# A nanobody against orotidine 5'-phosphate decarboxylase

The starting design is a nanobody modelled against helices and loops in the C-terminal part of a bacterial orotidine 5'-phosphate decarboxylase. Every structure and binding outcome here comes from computation, not experiment.

Target sequence: MIIVALDFDSAEKALNLVDTVKEYTPYFKVGLELFSRCGTSIVKEISDRSCKVFLDLKYHDIPNTVKSAAKVAIEAGVWMYNIHALGGYEFMKSVAEFNREYAEKIGVKPPLLIAVTVLTSLSNEDLRLVGIESDVDAEVLRLAELAKKAGLDGVVCSAKEVRKIKENLGEDFITVTPGIRPSWAAKNDQKRVVTPRDAVKLGTDYMVIGRPITRAPSPAEATKRILDEINSLEV

Starting nanobody: EVQLVESGGGLVQAGESLRLSCAASGSVSTRYIAGWYRQPPGKQREGVAAINFNDITKYAESVKGRFAISKANAKNTVYLQMNSLRPEDTAVYYCKVDRFLEDYWGQGTQVTVSS

Co-folded model of the target and the binder:
């Protein structure tokens, strides 16, 4: 299942992209850049196109502040949003309960609530500099376990983390895997490429794909090519 | 720890049908990519059928129209319906699941088709 990252600074560009590719996937991610520019209006515009928004703002604040932000997200019609597990168990539990209760109160399906554990850009050494002595792999699992216990629906995790999370927390605990790129897209960082085909073989629930679609000469053709890749079978 | 268990093999006459089942357990899931392979006597293992998370299927030419792959996600099980069986379908049939960027294989079930 493909989530297209709308890493634009313009509602017009984002909505044109949505209209171009929505026949192939209904899932779109709105991050800090687009949301900082557009606010909740972009969420409503995407939702009005019968598409689903992953609001990727990684809420991290005291519980009442995050619940106030979650209230706005729920009212705007988000499909999924995320909070930082480092807010702690009581924080996560409180937001998860509010998410379900408030959505029910206003008559909508509760959005999926996803934990952010350790940002994929961080190394073991980065963690130690902020006082976390666990290795990244151990800390990701510890925070994911805490998120599940608190009542969250899943986590954002890298391809490397999917197996450990699924094995320890179960198939129904959702994994959202960013950084997926097809092999034919230009490489622009040091990280190994995890392809859409790899993500299918890995068995993550959602893959997040950005520039290979949004900066392609034809985003529609790029999206279709990626779908063909993930649907291909050998016998 | 057994993760994939095939069942439903046996001895049948040409023209008859069999249904193979492959039950996955533990961390192995049939929700994503699953398939059936077979190894005829004295030959290399060959692909028979595959199914993905979108229920898209693919078949070897030798079985198209006769075999059907399906799955039941709630039971974590993949099936192979084998119709109009022929003696050349005689083989050990193996279930395969792609998960966590690895291949998981069952132990195999014997299918023997007599004239």
């Amino acid at each position: 299942m493909i989530i297209v990252a709308l890493d634009f600074d313009s509602a017009e560009k984002a909505l044109n992209l949505v209209d171009t590719v929505k026949e192939y996937t209904p899932y779109f991610k709105v991050g800090l850049e687009l949301f900082s520019r557009c606010g909740t209006s972009i969420v409503k515009e995407i939702s009005d196109r019968s598409c689903k928004v992953f609001l990727d703002l990684k809420y991290h604040d005291i519980p009442n502040t995050v619940k106030s932000a979650a209230k706005v997200a729920i009212e705007a019609g988000v499909w999924m949003y995320n909070i930082h597990a480092l807010g702690g168990y009581e924080f996560m539990k409180s937001v998860a309960e509010f998410n379900r209760e408030y959505a029910e109160k206003i008559g909508v399906k509760p959005p999926l609530l996803i934990a952010v554990t350790v940002l994929t850009s961080l190394s073991n050494e980065d963690l130690r500099l902020v006082g976390i002595e666990s290795d990244v792999d151990a800390e990701v699992l510890r925070l994911a376990e805490l998120a599940k216990k608190a009542g969250l629906d899943g986590v954002v995790c890298s391809a490397k983390e999917v197996r450990k999370i699924k094995e320890n927390l179960g198939e129904d605990f959702i994994t959202v895997t960013p950084g997926i790129r097809p092999s034919w897209a230009a490489k622009n960082d040091q990280k190994r490429v995890v392809t859409p085909r790899d993500a299918v073989k890995l068995g993550t629930d959602y893959m997040v794909i950005g520039r290979p679609i949004t900066r392609a000469p034809s985003p529609a053709e790029a999206t279709k090519r990626i779908l063909d890749e993930i649907n291909s079978l050998e016998v | 720890e057994v993760q994939l268990v095939e069942s439903g093999g046996g001895l049948v006459q040409a023209g008859e049908s069999l249904r193979l089942s492959c039950a996955a357990s533990g961390s192995v899931s049939t929700r994503y990519i699953a398939g059936w392979y077979r190894q005829p006597p004295g030959k290399q293992r060959e692909g028979v059928a595959a199914i993905n998370f979108n229920d898209i299927t693919k078949y070897a030419e030798s079985v198209k129209g006769r075999f059907a792959i399906s799955k039941a996600n709630a039971k974590n099980t993949v099936y192979l319906q084998m119709n109009s069986l022929r003696p050349e379908d005689t083989a050990v049939y193996y279930c395969k699941v792609d998960r966590f960027l690895e291949d998981y294989w069952g132990q195999g079930t014997q299918v023997t088709v007599s004239s």

Numbering is sequential along each chain, so residues numbered above 115 always belong to the target.

All three binding loops take part. In CDR1, Arg31 forms a salt bridge with target Asp172. CDR2 lies against target Val200 and the tail from Ile230 to Val235. In CDR3, Phe100 and Leu101 make backbone hydrogen bonds to the target's Lys201–Leu202 segment, flanked by salt bridges from Arg99 to Glu171 and from Glu102 to Arg163.

## The aromatic side chains and their neighbours

The variant S29Q/F100L ranks far lower than the start. Originally, Ser29 rests on target Glu171, and the Phe100 ring lies against Arg163, Lys166 and Glu167. The variant has no reliable placement, so its contacts are unknown. Leucine may cover those long side chains less well than a flat ring, but the effect of Gln29 cannot be separated. Neither replacement is kept.

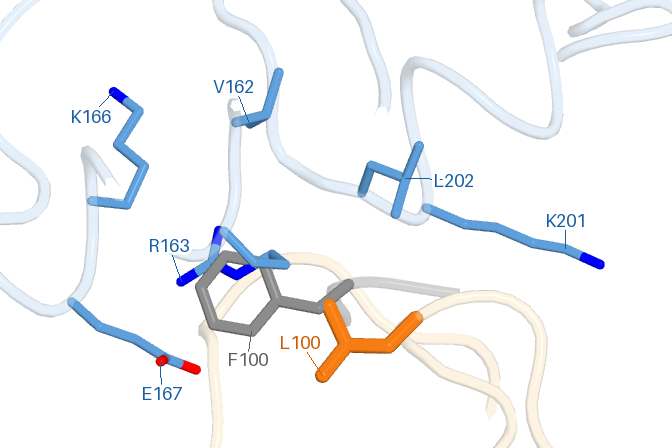
F100L beside target Arg163, Lys166 and Glu167, with the old side chain gray, the new one orange and target residues blue. In every panel, a dashed line is a polar contact in that particular model; only those that persist from model to model count as bonds in the text.

Y32G/F53P/D98E is predicted to bind better and becomes the parent sequence, the basis for further edits and comparisons. Gly32 gives up the tyrosine's packing and hydrogen bond with target Gly203. Pro53 keeps Val200 but loses Ile230, and Glu98, like the aspartate, only grazes Lys201. Elsewhere, Ser29 gains a hydrogen bond to Glu171, Asn52 shifts its bond from the backbone of Asn231 to the side chain, and Arg99 loses one to Leu202. These contacts do not readily explain the gain; less bulk or altered loop shape may contribute.

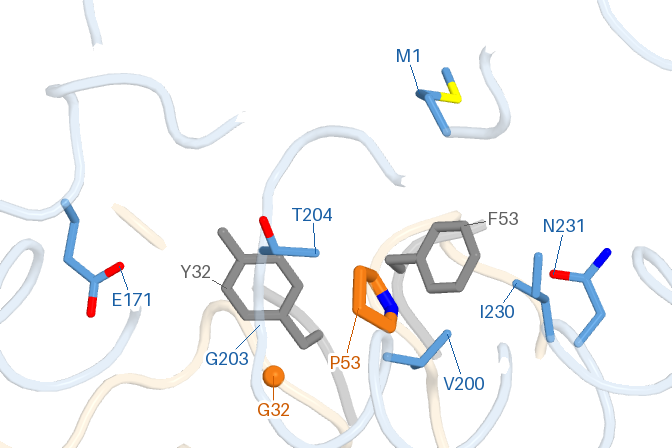
Y32G and F53P near target Val200, Gly203 and Ile230.

With I33V/N52H, predicted affinity rises, and this variant becomes the parent sequence. Whereas Ile33 touches target Val200, Val33 meets Leu233. His52 exchanges the asparagine's hydrogen bond to Asn231 for one to the Ile230 backbone, and lies against Ile230, Asn231 and Leu233. A ring that can both pack and hydrogen-bond plausibly suits this partly polar tail. Salt bridges also form from Glu98 to target Arg197 and from Asp103 to Lys201, although the Ser29 bond and Pro53 packing disappear. Neither replacement can be credited alone.

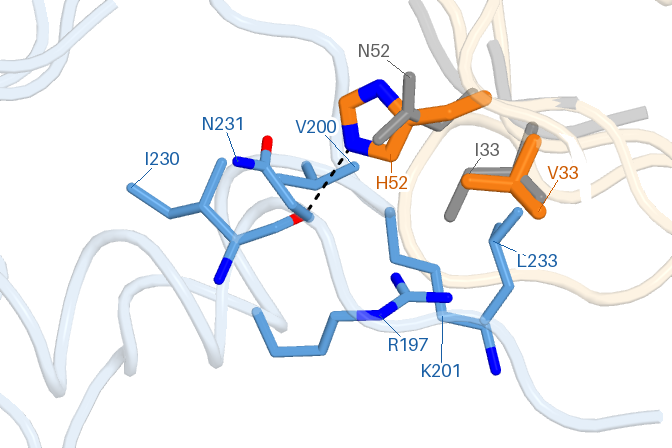
I33V and N52H with target Val200, Ile230, Asn231 and Leu233.

## The helical face and the C-terminal tail

F100N/D103P is far inferior by the score and is dropped. In the parent sequence, Phe100 covers the target helix bearing Arg163, and Asp103 pairs with Lys201. No dependable complex emerges for the variant. Losing both a broad nonpolar surface and a complementary charge is a likely cause, and proline may also distort CDR3.

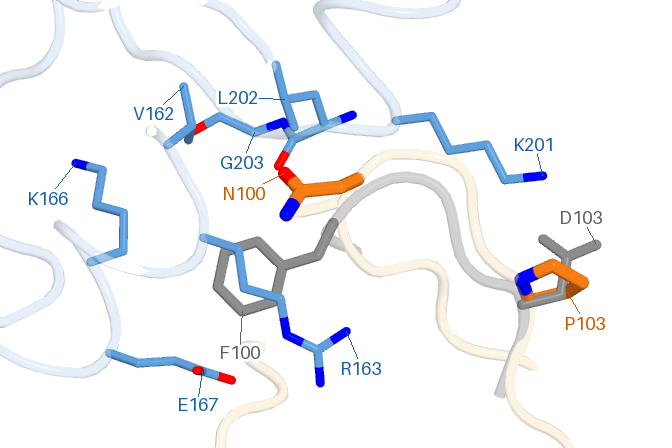
F100N/D103P overlaid on the parent's pose, near target Arg163, Lys166 and Lys201.

The predicted effect of I51V/T57P is strongly negative, so the parent sequence stands. Both CDR2 positions lose a marginal contact with target Leu233. Val33 and Ala50 also leave Leu233, and His52 stops packing against Asn231, while new contacts include Tyr37 with Val235. The replacements may act indirectly, by reshaping the strands that support CDR2.

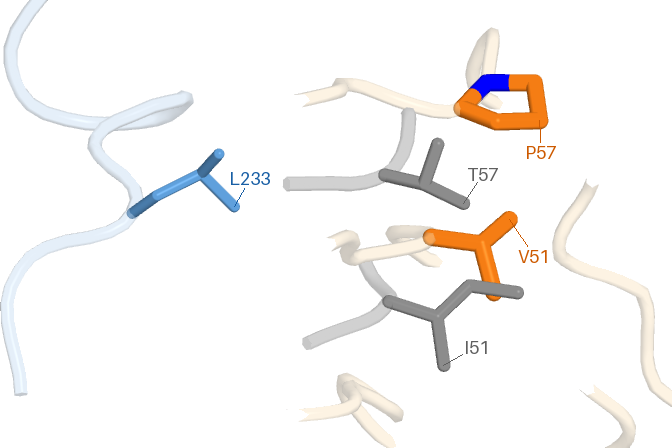
I51V and T57P beside target Leu233.

## The acidic loop and the Leu233 patch

R31K/I56V ranks much lower and is discarded. Lys31 preserves the arginine's contact with target Glu171 and its salt bridge to Asp172, and Val56 still touches Asn231. However, Val33, Ala50 and His52 all lose Leu233, and Glu98 approaches the like-charged Glu234. Conservative replacements can apparently preserve their own contacts while unsettling others.

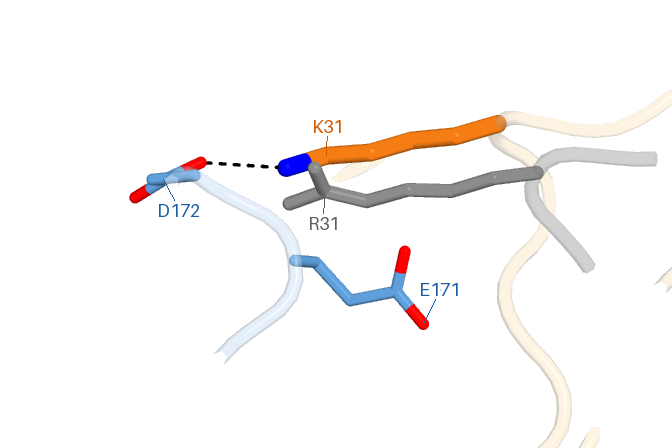
R31K facing target Glu171 and Asp172.

For R99D/D103N, predicted affinity falls sharply, and neither replacement is retained. The parent's Arg99 and Asp103 form salt bridges with target Glu171 and Lys201, respectively. The variant cannot be placed with confidence, but its chemistry suggests a reason: one attraction would become a repulsion, and the other pair would lose its negative partner.

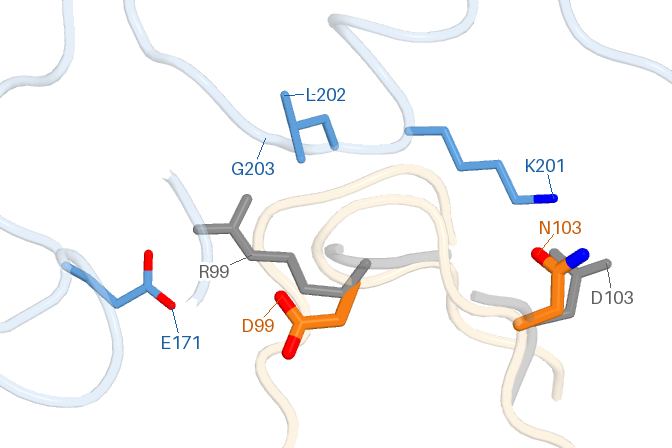
R99D/D103N superimposed on the parent's pose, with target Glu171 and Lys201.

T57V/Y104L is predicted to bind far worse and is set aside. Thr57 only brushes target Leu233, as Tyr104 does Arg163, and neither new side chain makes a lasting contact. Val33 and Ala50 again lose Leu233, and Arg99 leaves Gly203. The edited positions may help to support the loops.

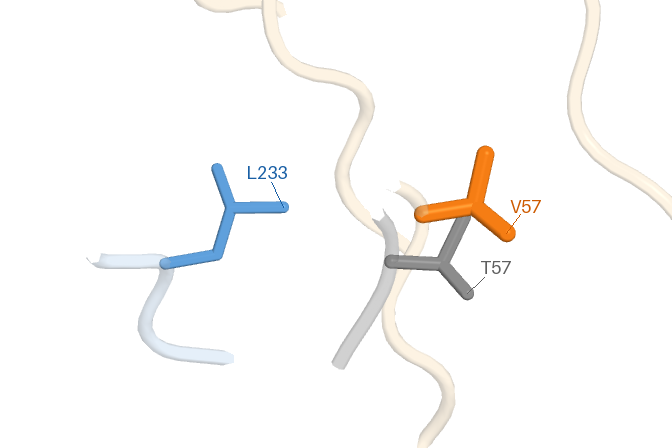
T57V next to target Leu233.

## The rim and the centre of CDR3

S29H/Y59L/Y104D ranks far below the parent sequence, which is retained. The original residues lie at the rim, in light contact with target Glu171, Val235 and Arg163, respectively. The variant yields no trustworthy binding geometry, and such slight contacts do not explain so large a loss.

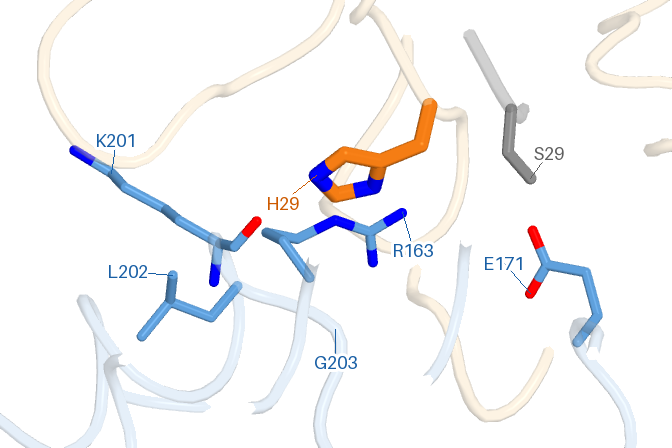
S29H with target residues including Glu171.

Y59F/F100I has a large negative predicted effect and is not adopted. It removes a hydroxyl near target Val235 and puts a β-branched side chain where the ring meets Arg163, Lys166 and Glu167. Its placement is uncertain, as with leucine or asparagine at position 100. That pattern suggests a need for the ring, although every such variant carries a second replacement.

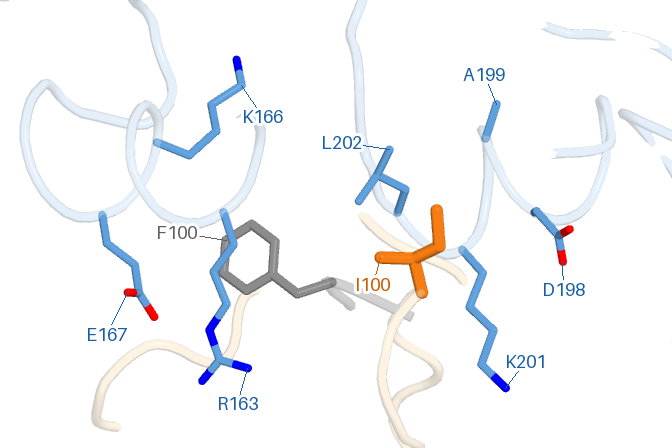
F100I laid over the parent's pose, beside target Arg163, Lys166 and Glu167.

Predicted affinity drops steeply with R99L/Y104D, leaving the parent sequence unchanged. Leu99 cannot form the arginine's salt bridge and merely skims target Glu171, while Asp104 loses the tyrosine's faint contact with Arg163. Tyr37 and Arg45 now reach Val235, but Val33 and Ala50 leave Leu233 and His52 loses its Ile230 hydrogen bond, suggesting a wider shift.

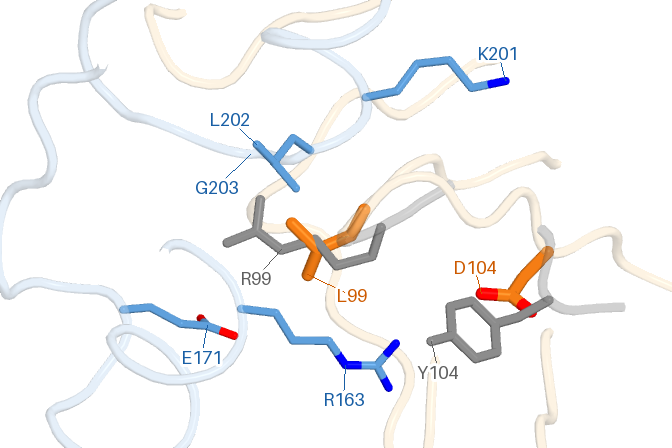
R99L and Y104D with target Glu171 and Arg163.

## Around Lys201 and the end of the target chain

T57N/K58R/L101I is greatly inferior by the score and is rejected. In the parent sequence, Thr57 is peripheral, but Lys58 bonds to the target's Leu233 backbone and lies along Leu233 and Val235. Leu101 nestles against Asp198, Lys201 and Leu202. The variant has no convincing pose. Arginine preserves charge and isoleucine preserves hydrophobicity, so shape may matter, though Asn57 could also be responsible.

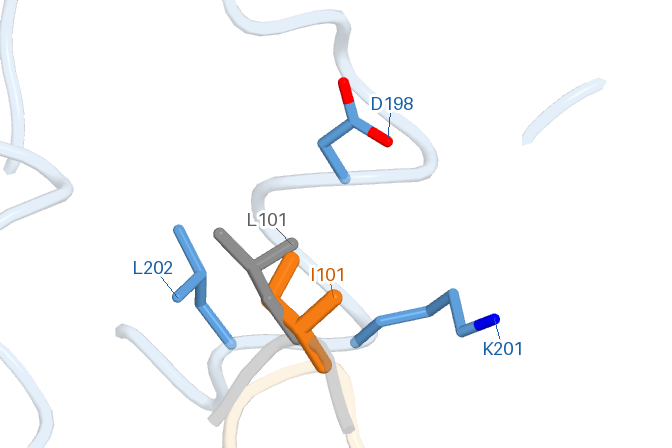
L101I among target Asp198, Lys201 and Leu202.

Y59R/Y104G is predicted to bind much worse and is not carried forward. The two tyrosines scarcely reach target Val235 and Arg163, yet without them no reliable complex is found. One possibility is that their rings stabilize the nanobody itself.

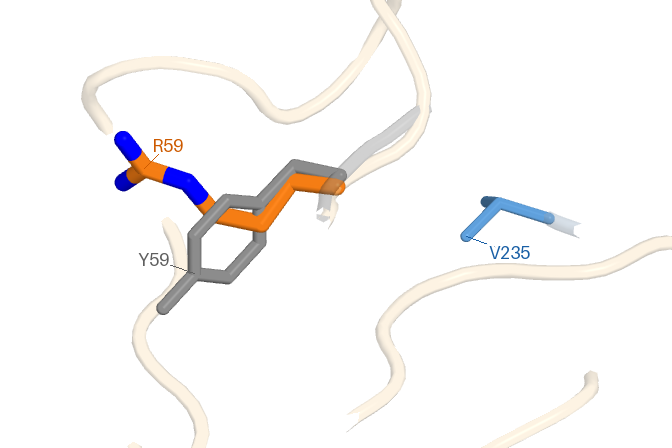
Y59R placed on the parent's pose, near target Val235.

H52N/E98D/R99L ranks far lower, and the parent sequence stays. Asn52 hydrogen-bonds to target Ile230 and Asn231 but lacks the histidine's packing. The shorter Asp98 loses Arg197, Leu99 loses the bridge to Glu171, and Asp103 no longer pairs with Lys201. Regained contacts from Glu102 to Arg163 and Pro53 to Val200 apparently do not compensate.

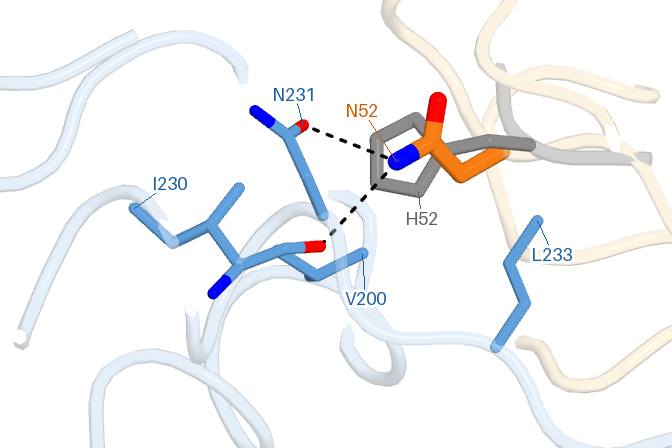
H52N beside target Ile230, Asn231 and Leu233.

With I51L/E102W, predicted affinity falls greatly, and the variant is dropped. In the parent sequence, Ile51 makes only glancing contact with target Leu233, as does Glu102 with Arg163 and Lys201. The variant's position is unresolved. A bulky tryptophan may suit this basic neighbourhood less well than an acid, or Leu51 may disturb CDR2.

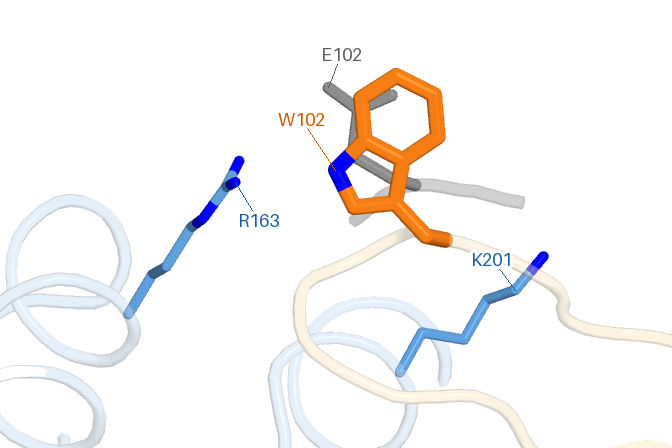
E102W near target Arg163 and Lys201.

## The interface as a whole

The best design carries Y32G/I33V/N52H/F53P/D98E. It ranks higher than the start, and its interface is predicted with moderate confidence.

Final nanobody: EVQLVESGGGLVQAGESLRLSCAASGSVSTRGVAGWYRQPPGKQREGVAAIHPNDITKYAESVKGRFAISKANAKNTVYLQMNSLRPEDTAVYYCKVERFLEDYWGQGTQVTVSS

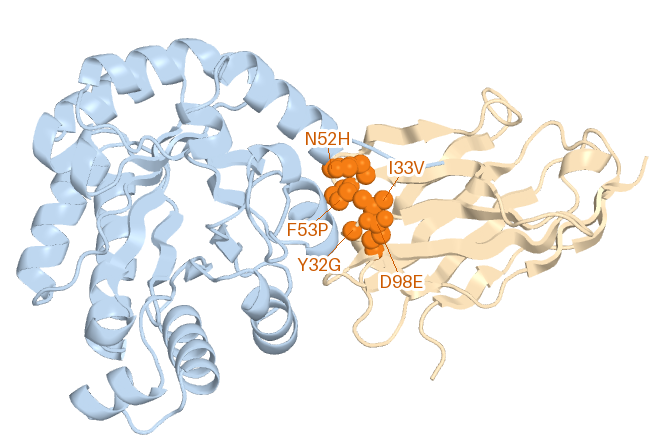
The final complex, with the target pale blue, the binder pale orange and side chains that differ from the start as orange spheres.

Because no replacement is tested alone, preferences at single positions are inferences. At the centre, the predictions favor an aromatic Phe100 and a nonpolar Leu101, with their backbone bonded to the target's Lys201–Leu202 segment. Around them they favor complementary charges: Arg31 and Arg99 facing target Asp172 and Glu171, and Glu98 and Asp103 facing Arg197 and Lys201. Along the target's tail, they favor compact nonpolar Val33 and Ala50 against Leu233, with His52 and Lys58 supplying both packing and hydrogen bonds to the target backbone.

The predictions argue against removing the Phe100 ring, neutralizing or reversing the CDR3 charges, and loosening the packing on target Leu233. They also discourage treating binder Ile51, Thr57, Tyr59 and Tyr104 as free to change simply because they make little contact with the target.